Substitutions in a nanobody against nucleoid-associated protein BWX81_00619: a design review

The target is nucleoid-associated protein BWX81_00619 from Spirochaetota; the sequence used may be one domain of it.

Target sequence: MDLSNIFDMLKNPQALKMQAEEMQRKINAIRATGQAGGGMVKITLSGNMELLECLISPELSDIKDIPLLQDLIRAAHHDAAEKIKEAIQKEFAGSLGEFSTGIPFGNFPGNFKGTEV

Starting nanobody, the first baseline: EVQLVESGGGLVQAGGSLRLSCAASGSISDYFMMGWYRQAPGKQRVVVASIYRSGSTIYSNSVKGRFTISRDNAKNTVYLQMNSLKPEDTAVYYCWLEKRYGDFYWGQGTQVTVSS

Predicted complex (target, then binder):
């Protein structure tokens, strides 16, 4: 992106609005698939966290342990959500991402189980 | 941080039995599931059996009624008892461990060969 184009956008509120809308479209176009139970449950999310697909393996068709199925779905969703965060972070890795956040989404509270749900 | 050590593979005649073992160590107190994958020559790796932390089990349709997964909580070890083995069961068997909201681990595998 040309430096003069960026400067023109800052002076023009309508151009700034259009740039924000384009960023939102890029985020909404992101897709990621998470899985749990070795792939027995797969969940696909969009960048705005919309659930697009929930695929349950036929091996689970006779499952009677509903709490287990619920846990598999939660785990697959969590995996998809983490991948979406990573994909958004990569989308912001350019100069615009450095401007807009100052604090990256990819602050890893870590592979540590620090997320209280 | 998680280590998985498989054992118990080998050569067996069709109709025979084997018992696989997988000992888990390291940061495993928060594991979600453990289980077994297998990969036949030229095929993709597929899930064979899994055991949820509470003891619930899931089997692939191809092994239901022949294979049994179990766990020894004191040893952090899962077992796969494989009965009525068929040549189609020939594969490298991988132990795997999945953490809730986290990483997925597997071992180096153990070869199972079922002769006709």
């Amino acid at each position: 992106m040309d430096l003069s184009n960026i400067f023109d956008m800052l002076k023009n509120p309508q151009a700034l609005k259009m740039q924000a809308e384009e960023m939102q479209r890029k985020i909404n176009a992101i897709r990621a698939t998470g899985q749990a139970g070795g792939g027995m449950v797969k969940i696909t999310l969009s960048g705005n966290m919309e659930l697009l697909e929930c695929l349950i393996s036929p091996e689970l068709s006779d499952i009677k342990d509903i709490p287990l199925l619920q846990d598999l779905i939660r785990a697959a969703h969590h995996d998809a959500a983490e991948k979406i965060k990573e994909a958004i972070q990569k989308e912001f890795a350019g100069s615009l991402g450095e401007f807009s956040t100052g604090i990256p989404f990819g602050n890893f509270p870590g592979n540590f189980k620090g997320t209280e749900v | 941080e998680v280590q998985l050590v498989e054992s118990g593979g080998g050569l067996v005649q069709a109709g025979g039995s084997l018992r696989l073992s997988c000992a888990a160590s390291g940061s495993i107190s928060d594991y979600f599931m453990m289980g077994w994958y297998r990969q036949a020559p030229g095929k993709q790796r597929v899930v064979v059996a899994s055991i949820y932390r509470s003891g619930s089990t899931i089997y692939s349709n191809s092994v239901k009624g022949r294979f049994t997964i179990s766990r020894d909580n004191a040893k952090n070890t899962v077992y796969l008892q494989m009965n009525s083995l068929k040549p189609e069961d020939t594969a490298v068997y991988y132990c795997w461990l999945e953490k809730r909201y986290g990483d997925f681990y597997w071992g180096q595998g153990t070869q199972v060969t079922v002769s006709s």

Every structure and every binding outcome described here is computed; none has been measured.

The first design carries one substitution, D30N. It is predicted to render the binder more potent at binding the target than the baseline, so N30 is carried forward. Residue 30, counting sequentially along the chain, sits in CDR1, and neither the old aspartate nor the new asparagine has a steady contact with the target. The swap removes a negative charge, but the contacts don't explain the gain. The modelled changes lie elsewhere: the binder's M33 now packs on the target's M40 and its I58 on E59, while V47 lets go of M40.

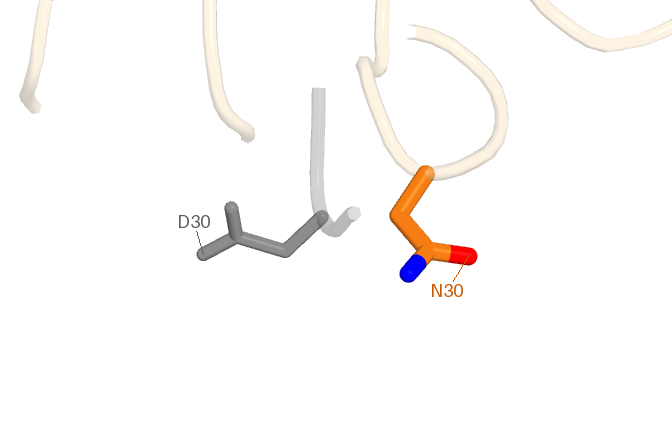
D30N, with the old side chain in gray and the new one in orange; no target residue, blue in these close-ups, is near enough to be drawn. The close-ups each come from a single predicted structure, whose polar contacts are dashed; the text follows the consensus of the predictions, so the two can differ.

The next design combines Y52K, S56P, Y59L and Y101F. Benchmarked against the baseline, it is predicted to rank lower for binding, and the baseline stays. In CDR2, Y52 packs on the target's L68 and D71 and hydrogen-bonds to D71; K52 keeps the L68 contact and forms a salt bridge with D71. S56 hydrogen-bonds to D65, whereas P56 only grazes D65 and L68. Residue 59 lightly touches E59 either way, and in CDR3 residue 101 still packs on A75 and H78. Proline's side chain cannot hydrogen-bond, so the lost link to D65 may contribute, though four changes arrive together.

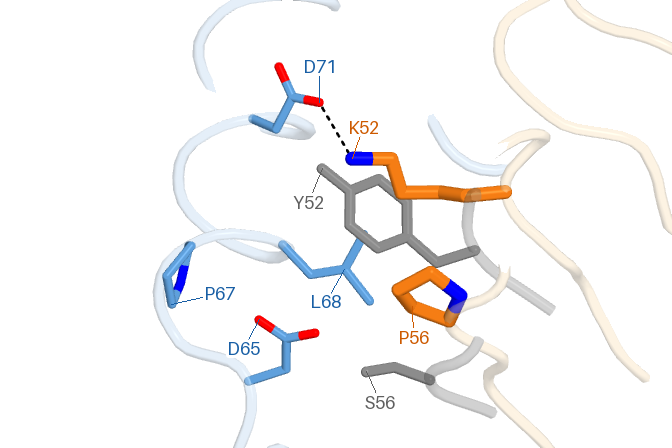
Y52K and S56P, with target residues D65, P67, L68 and D71.

F32S, Y52R, R53F and I58Q come next. Swapped into the baseline, they are predicted to impair binding to the target severely, and none is kept. The model offers no trustworthy placement for the variant, so only the contacts at stake can be described. F32, in CDR1, packs on D71, L72 and A75; Y52 covers L68 and D71; R53 makes a salt bridge with D71; and I58 nestles against M40, E59, L60 and L68. A likely problem is that serine and glutamine put polar groups where F32 and I58 offer greasy surface, but the substitutions cannot be separated.

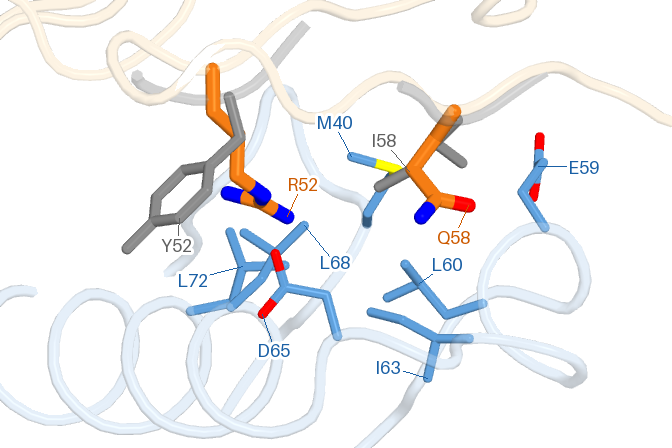
Y52R and I58Q, with the variant laid onto the earlier design's pose and target residues M40, E59, L60, I63, D65, L68 and L72.

The following design makes a single CDR3 substitution, E98T. It is predicted to render the binder far less potent at binding the target than the baseline, which therefore keeps E98. That glutamate packs on the target's A36, and its side chain hydrogen-bonds to the backbone of G37 and G38. No reliable pose emerges with T98. Threonine is shorter and uncharged, so it probably cannot replace what glutamate does along this glycine stretch. Because nothing else changes, the predicted loss belongs to this position.

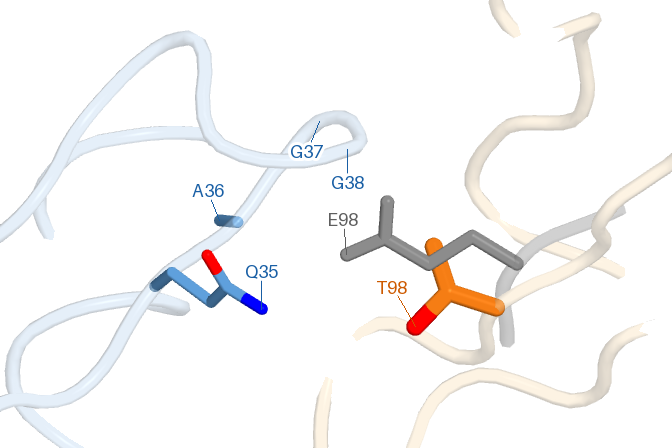
E98T, with target residues Q35, A36, G37 and G38.

Now S54K, I58W, Y59F and Y101L are made together. Benchmarked against the baseline, the variant is predicted to rank much lower for binding, and the baseline is unchanged. S54 and Y59 have only light contact with D65 and E59 respectively. I58 packs on M40, E59, L60 and L68, and Y101 on A75 and H78. The new contacts cannot be read with any confidence. Tryptophan is much larger than isoleucine and may not fit among those four target residues, but the set does not show which change matters most.

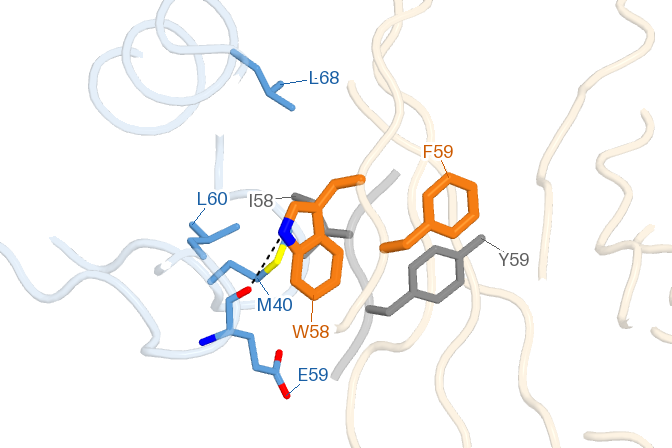
I58W and Y59F, with target residues M40, E59, L60 and L68.

Another design brings in F32Y, M33D, S50K and F104I. Swapped into the baseline, this set is predicted to impair binding to the target strongly, and it is dropped. In the baseline, F32 packs on D71, L72 and A75, M33 on M40, and F104, in CDR3, on G38; S50 just brushes M40. The variant's own arrangement is too uncertain to describe. M33D puts a negative charge where a greasy side chain meets the target's methionine, a plausible source of trouble, though three other changes accompany it.

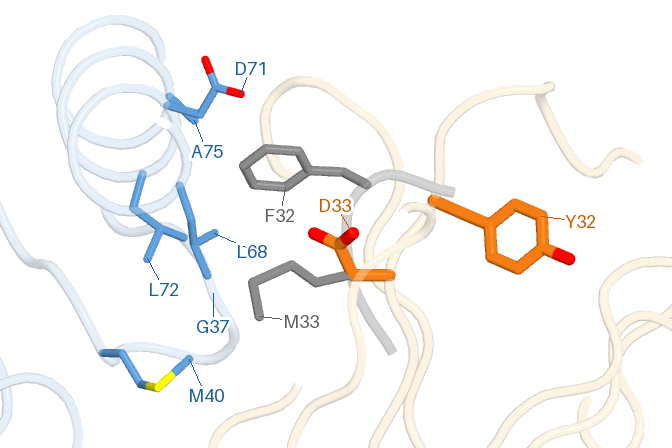
M33D and F32Y, with the variant laid onto the earlier design's pose and target residues G37, M40, L68, D71, L72 and A75.

Y101L is then made alone. It is predicted to render the binder far less potent at binding the target than the baseline, so Y101 remains. Here the tyrosine packs on the target's A75 and H78. Leucine is greasy but has no aromatic ring, and the flat face lost against H78 may be what counts. The model does not settle on a pose that would show what L101 does instead. This one change is enough for a large predicted loss, so the earlier set containing it says little about I58W.

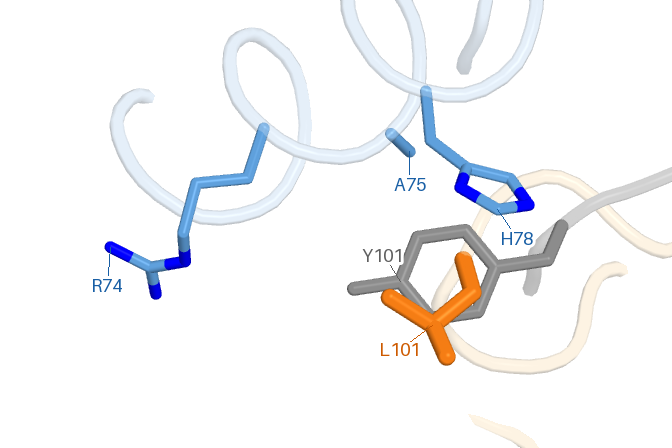
Y101L, with target residues R74, A75 and H78.

The same position is tested with Y101F, again alone. Benchmarked against the baseline, it is predicted to rank lower for binding, and Y101 stays. Phenylalanine keeps the ring and still packs on H78, but its contact with A75 disappears, as does that of the binder's F32. The thinner packing around A75 may account for the loss.

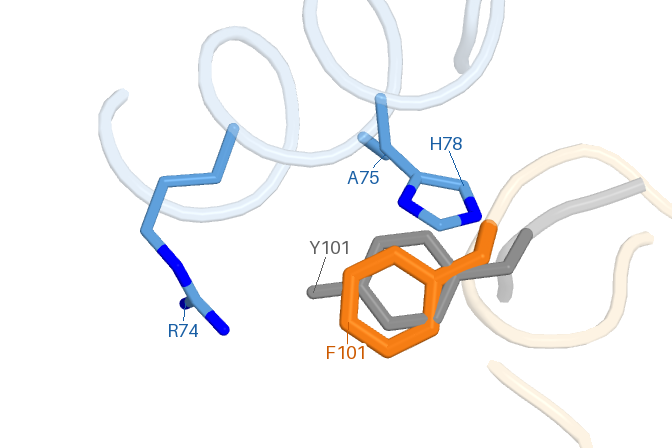
Y101F, with target residues R74, A75 and H78.

S50G, I58P, W96N and Y101F form the next set. Swapped into the baseline, they are predicted to impair binding to the target by a wide margin, and the baseline is retained. I58 has its greasy contacts with M40, E59, L60 and L68, W96 in CDR3 packs on G37 and G38, and S50 grazes M40. No dependable pose shows their replacements. Y101F alone is predicted to cost less than this, so the other three probably add to the damage. Asparagine lacks the broad ring that tryptophan lays on the glycines, which may be part of it.

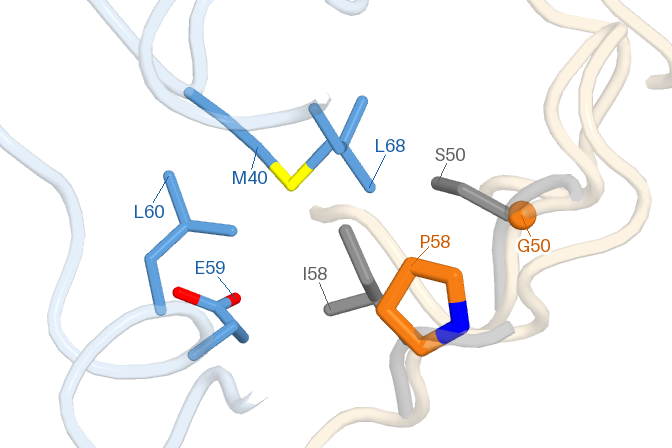
I58P and S50G, with the variant laid onto the earlier design's pose and target residues M40, E59, L60 and L68.

The next design joins Y52S, S56D, I58M and E98I. It is predicted to render the binder much less potent at binding the target than the baseline, and all four are set aside. They replace the tyrosine on L68 and D71, the serine bonded to D65, the isoleucine in its greasy patch and the glutamate bonded to the backbone of G37 and G38. The variant's pose is not trustworthy. S56D would set one negative charge facing another, the target's D65, which is a likely penalty but not one this set isolates.

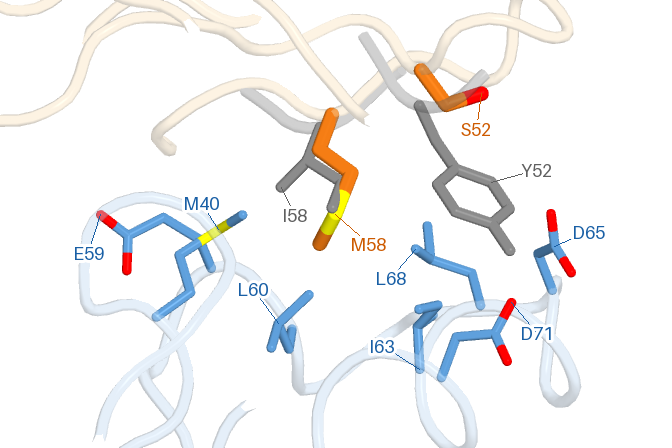
I58M and Y52S, with the variant laid onto the earlier design's pose and target residues M40, E59, L60, I63, D65, L68 and D71.

F32V, Y52M, S56K and Y101T are introduced together. Benchmarked against the baseline, the variant is predicted to rank far lower for binding, and nothing is carried forward. Three aromatic side chains go at once: F32 from D71, L72 and A75, Y52 from L68 and D71, and Y101 from A75 and H78. S56, bonded to D65, becomes lysine. The new contacts remain unresolved, but losing so much ring surface probably weakens the packing on this helical face.

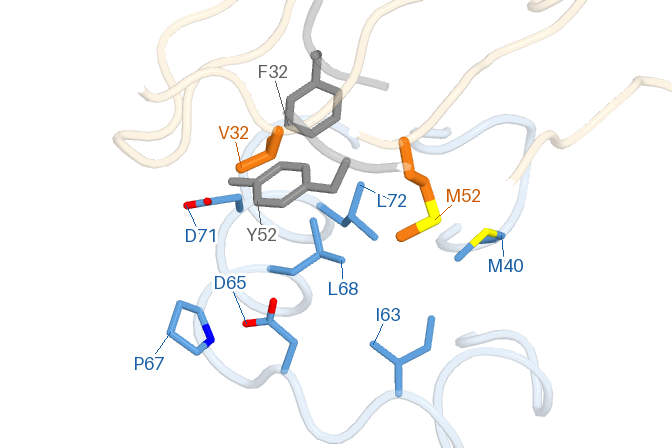
Y52M and F32V, with target residues M40, I63, D65, P67, L68, D71 and L72.

Y59W, E98I, Y101K and F104D follow. Swapped into the baseline, they are predicted to impair binding to the target, and the baseline holds. This time the contacts can be read. I98 still packs on A36 but gives up the hydrogen bonds to the backbone of G37 and G38, which a greasy side chain cannot make; that is a probable cost. K101 keeps only a hydrogen bond from its own backbone to H78, D104 merely skims G37 and G38, and W59 touches E59 as lightly as tyrosine did. M33 and W96 also lose packing on M40 and G38. Y52 gains contacts with D65 and P67, evidently without making up the difference.

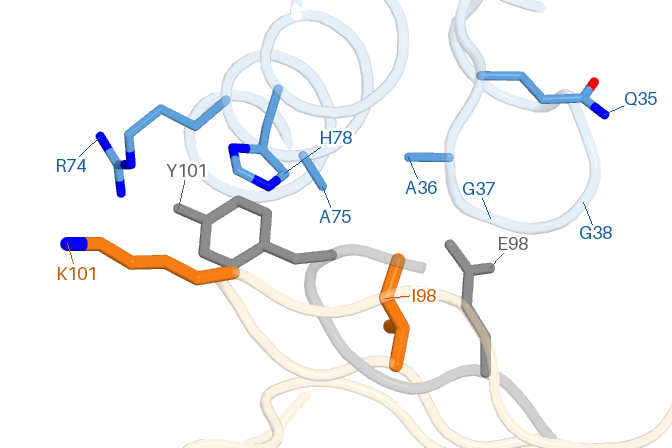
E98I and Y101K, with target residues Q35, A36, G37, G38, R74, A75 and H78.

The next set is M33L, S56T, R100L and Y101F. It is predicted to render the binder more potent at binding the target than the baseline, and all four substitutions are carried forward. L33 spreads light contact over G37, M40, L68 and L72. T56 keeps the hydrogen bond to D65 and adds packing on L68. R100, in CDR3, has a salt bridge with D71 but sits close to the like-charged R74; L100 packs on both. F101 packs on R74 and H78. Easing the repulsion from R74 may help, although the salt bridge is lost with it. Y101F is predicted to hurt when made alone, so the gain likely rests on the other changes or on the combination.

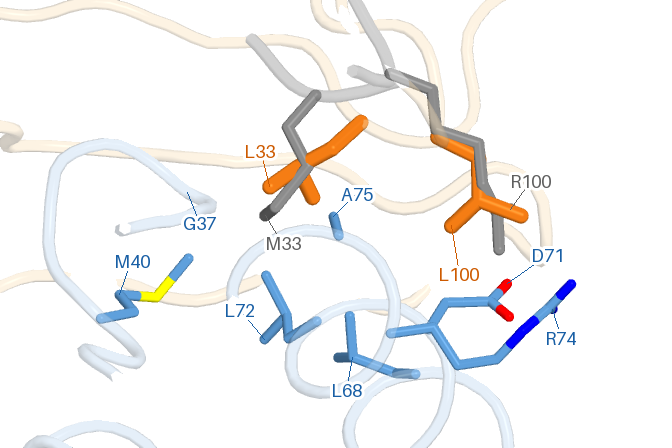
R100L and M33L, with target residues G37, M40, L68, D71, L72, R74 and A75.

On this new baseline, L33W, Y52H, R53K and S54Y are tried. Benchmarked against it, the variant is predicted to rank far lower for binding, and the baseline is kept. W33 packs widely, on G37, L68, D71, L72 and A75, but F32 loses L72 and A75, and I58 loses L68. H52 holds L68 and D71 while giving up D65 and P67. K53 drops the salt bridge R53 makes with D71, and Y54 drops the hydrogen bond S54 makes with D65. The bulky tryptophan may be crowding out its neighbors, but the four effects are not separable.

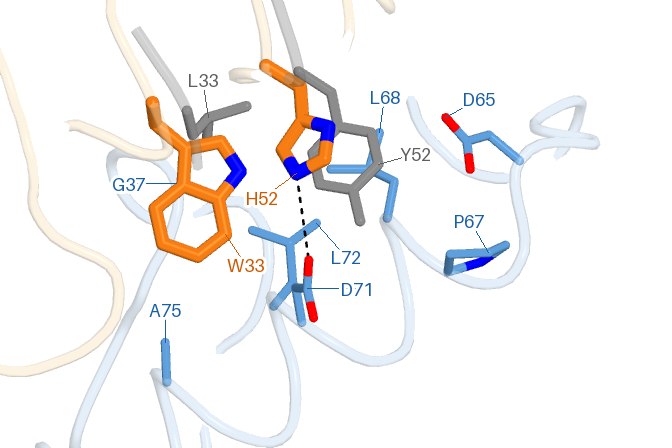
L33W and Y52H, with target residues G37, D65, P67, L68, D71, L72 and A75.

F101Y, alone, restores the original tyrosine. Swapped into the baseline, it is predicted to leave binding to the target about the same, and F101 remains. Y101 still packs on H78 and exchanges its packing on R74 for a hydrogen bond to that residue, while E98 loses its packing on A36. These shifts may roughly cancel. The preference for tyrosine seen earlier therefore seems to depend on the surrounding residues.

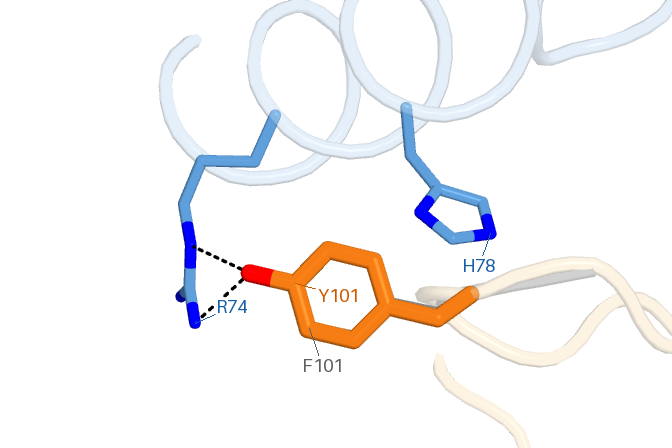
F101Y, with target residues R74 and H78.

F32I, I58A, L100W and F101W are combined next. The set is predicted to render the binder far less potent at binding the target than the baseline, which is left as it was. The baseline has F32 on D71, L72 and A75, I58 on M40, E59, L60 and L68, L100 on D71 and R74, and F101 on R74 and H78. No credible pose shows the replacements. Alanine is much smaller than isoleucine and would probably leave the greasy patch underfilled, but the blame cannot be assigned.

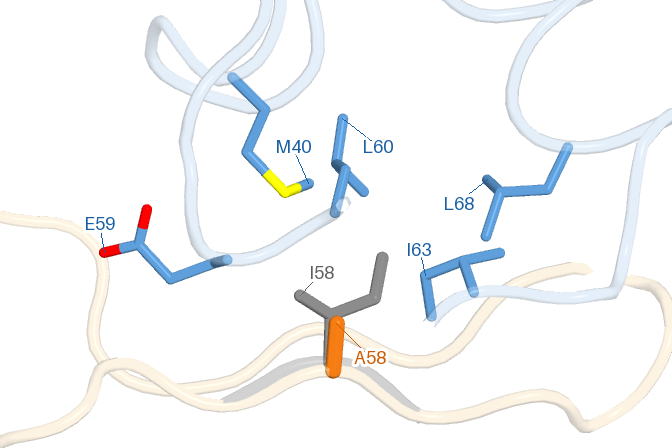
I58A, with the variant laid onto the earlier design's pose and target residues M40, E59, L60, I63 and L68.

M34V, T57I, D103P and F104E are then made together. Benchmarked against the baseline, the variant is predicted to rank higher for binding, and all four are carried forward. None of these positions, in CDR1, CDR2 and CDR3 respectively for 34, 57 and the last pair, has a steady contact with the target after the change; before it, only T57 did so much as brush I63. Elsewhere, F32 gains L68 but loses A75, L33 packs on G37, and V47 packs on M40, while Y52 loses its contacts with D65 and the P67 backbone. Any benefit is probably indirect, and the contacts don't show how it arises.

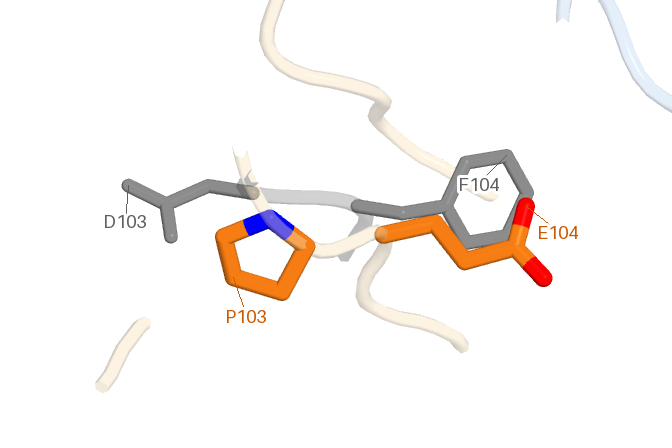
D103P and F104E, with no target residue near enough to be drawn.

This last design is the overall best, predicted to bind far better than the starting nanobody. It carries D30N, M33L, M34V, S56T, T57I, R100L, Y101F, D103P and F104E.

Best design: EVQLVESGGGLVQAGGSLRLSCAASGSISNYFLVGWYRQAPGKQRVVVASIYRSGTIIYSNSVKGRFTISRDNAKNTVYLQMNSLKPEDTAVYYCWLEKLFGPEYWGQGTQVTVSS

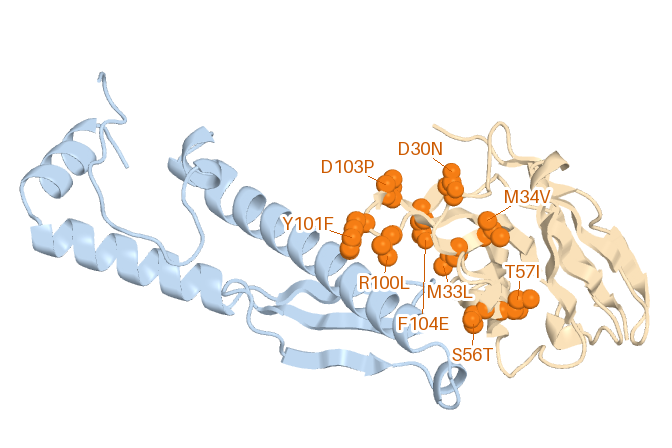
The whole complex, with the target in pale blue, the binder in pale orange and the side chains that differ from the start as orange spheres.

The predictions favor a binder that lays greasy and aromatic side chains on the target's helices and keeps a few well-placed polar ones. The clearest evidence comes from single substitutions. Position 98 wants glutamate, whose side chain bonds to the backbone near G37: threonine alone is predicted to be very costly, and isoleucine appears only in sets that lose. Position 101 wants an aromatic ring against H78. Leucine alone does badly, while the choice between tyrosine and phenylalanine depends on the background; tryptophan is tested only within a losing set.

Elsewhere the evidence comes from combined changes and is softer. Isoleucine at 58 suits the patch around M40 and L60, and every replacement tried, whether larger, smaller or polar, sits in a losing set. The same holds for phenylalanine at 32 and tyrosine at 52, which face L68 and L72. At 33, leucine or methionine looks preferable to aspartate or tryptophan. Near D65, a small hydroxyl side chain serves well, serine at 54 and threonine at 56; proline, aspartate and lysine at 56 all belong to losing sets. Leucine at 100 appears in the better designs, packing on D71.

What to avoid, then, is polar or charged groups in the greasy patch, a negative charge facing D65, and the loss of the ring at 101. Positions without direct contact still deserve attention: D30N is predicted to help by itself, for reasons the contacts leave open.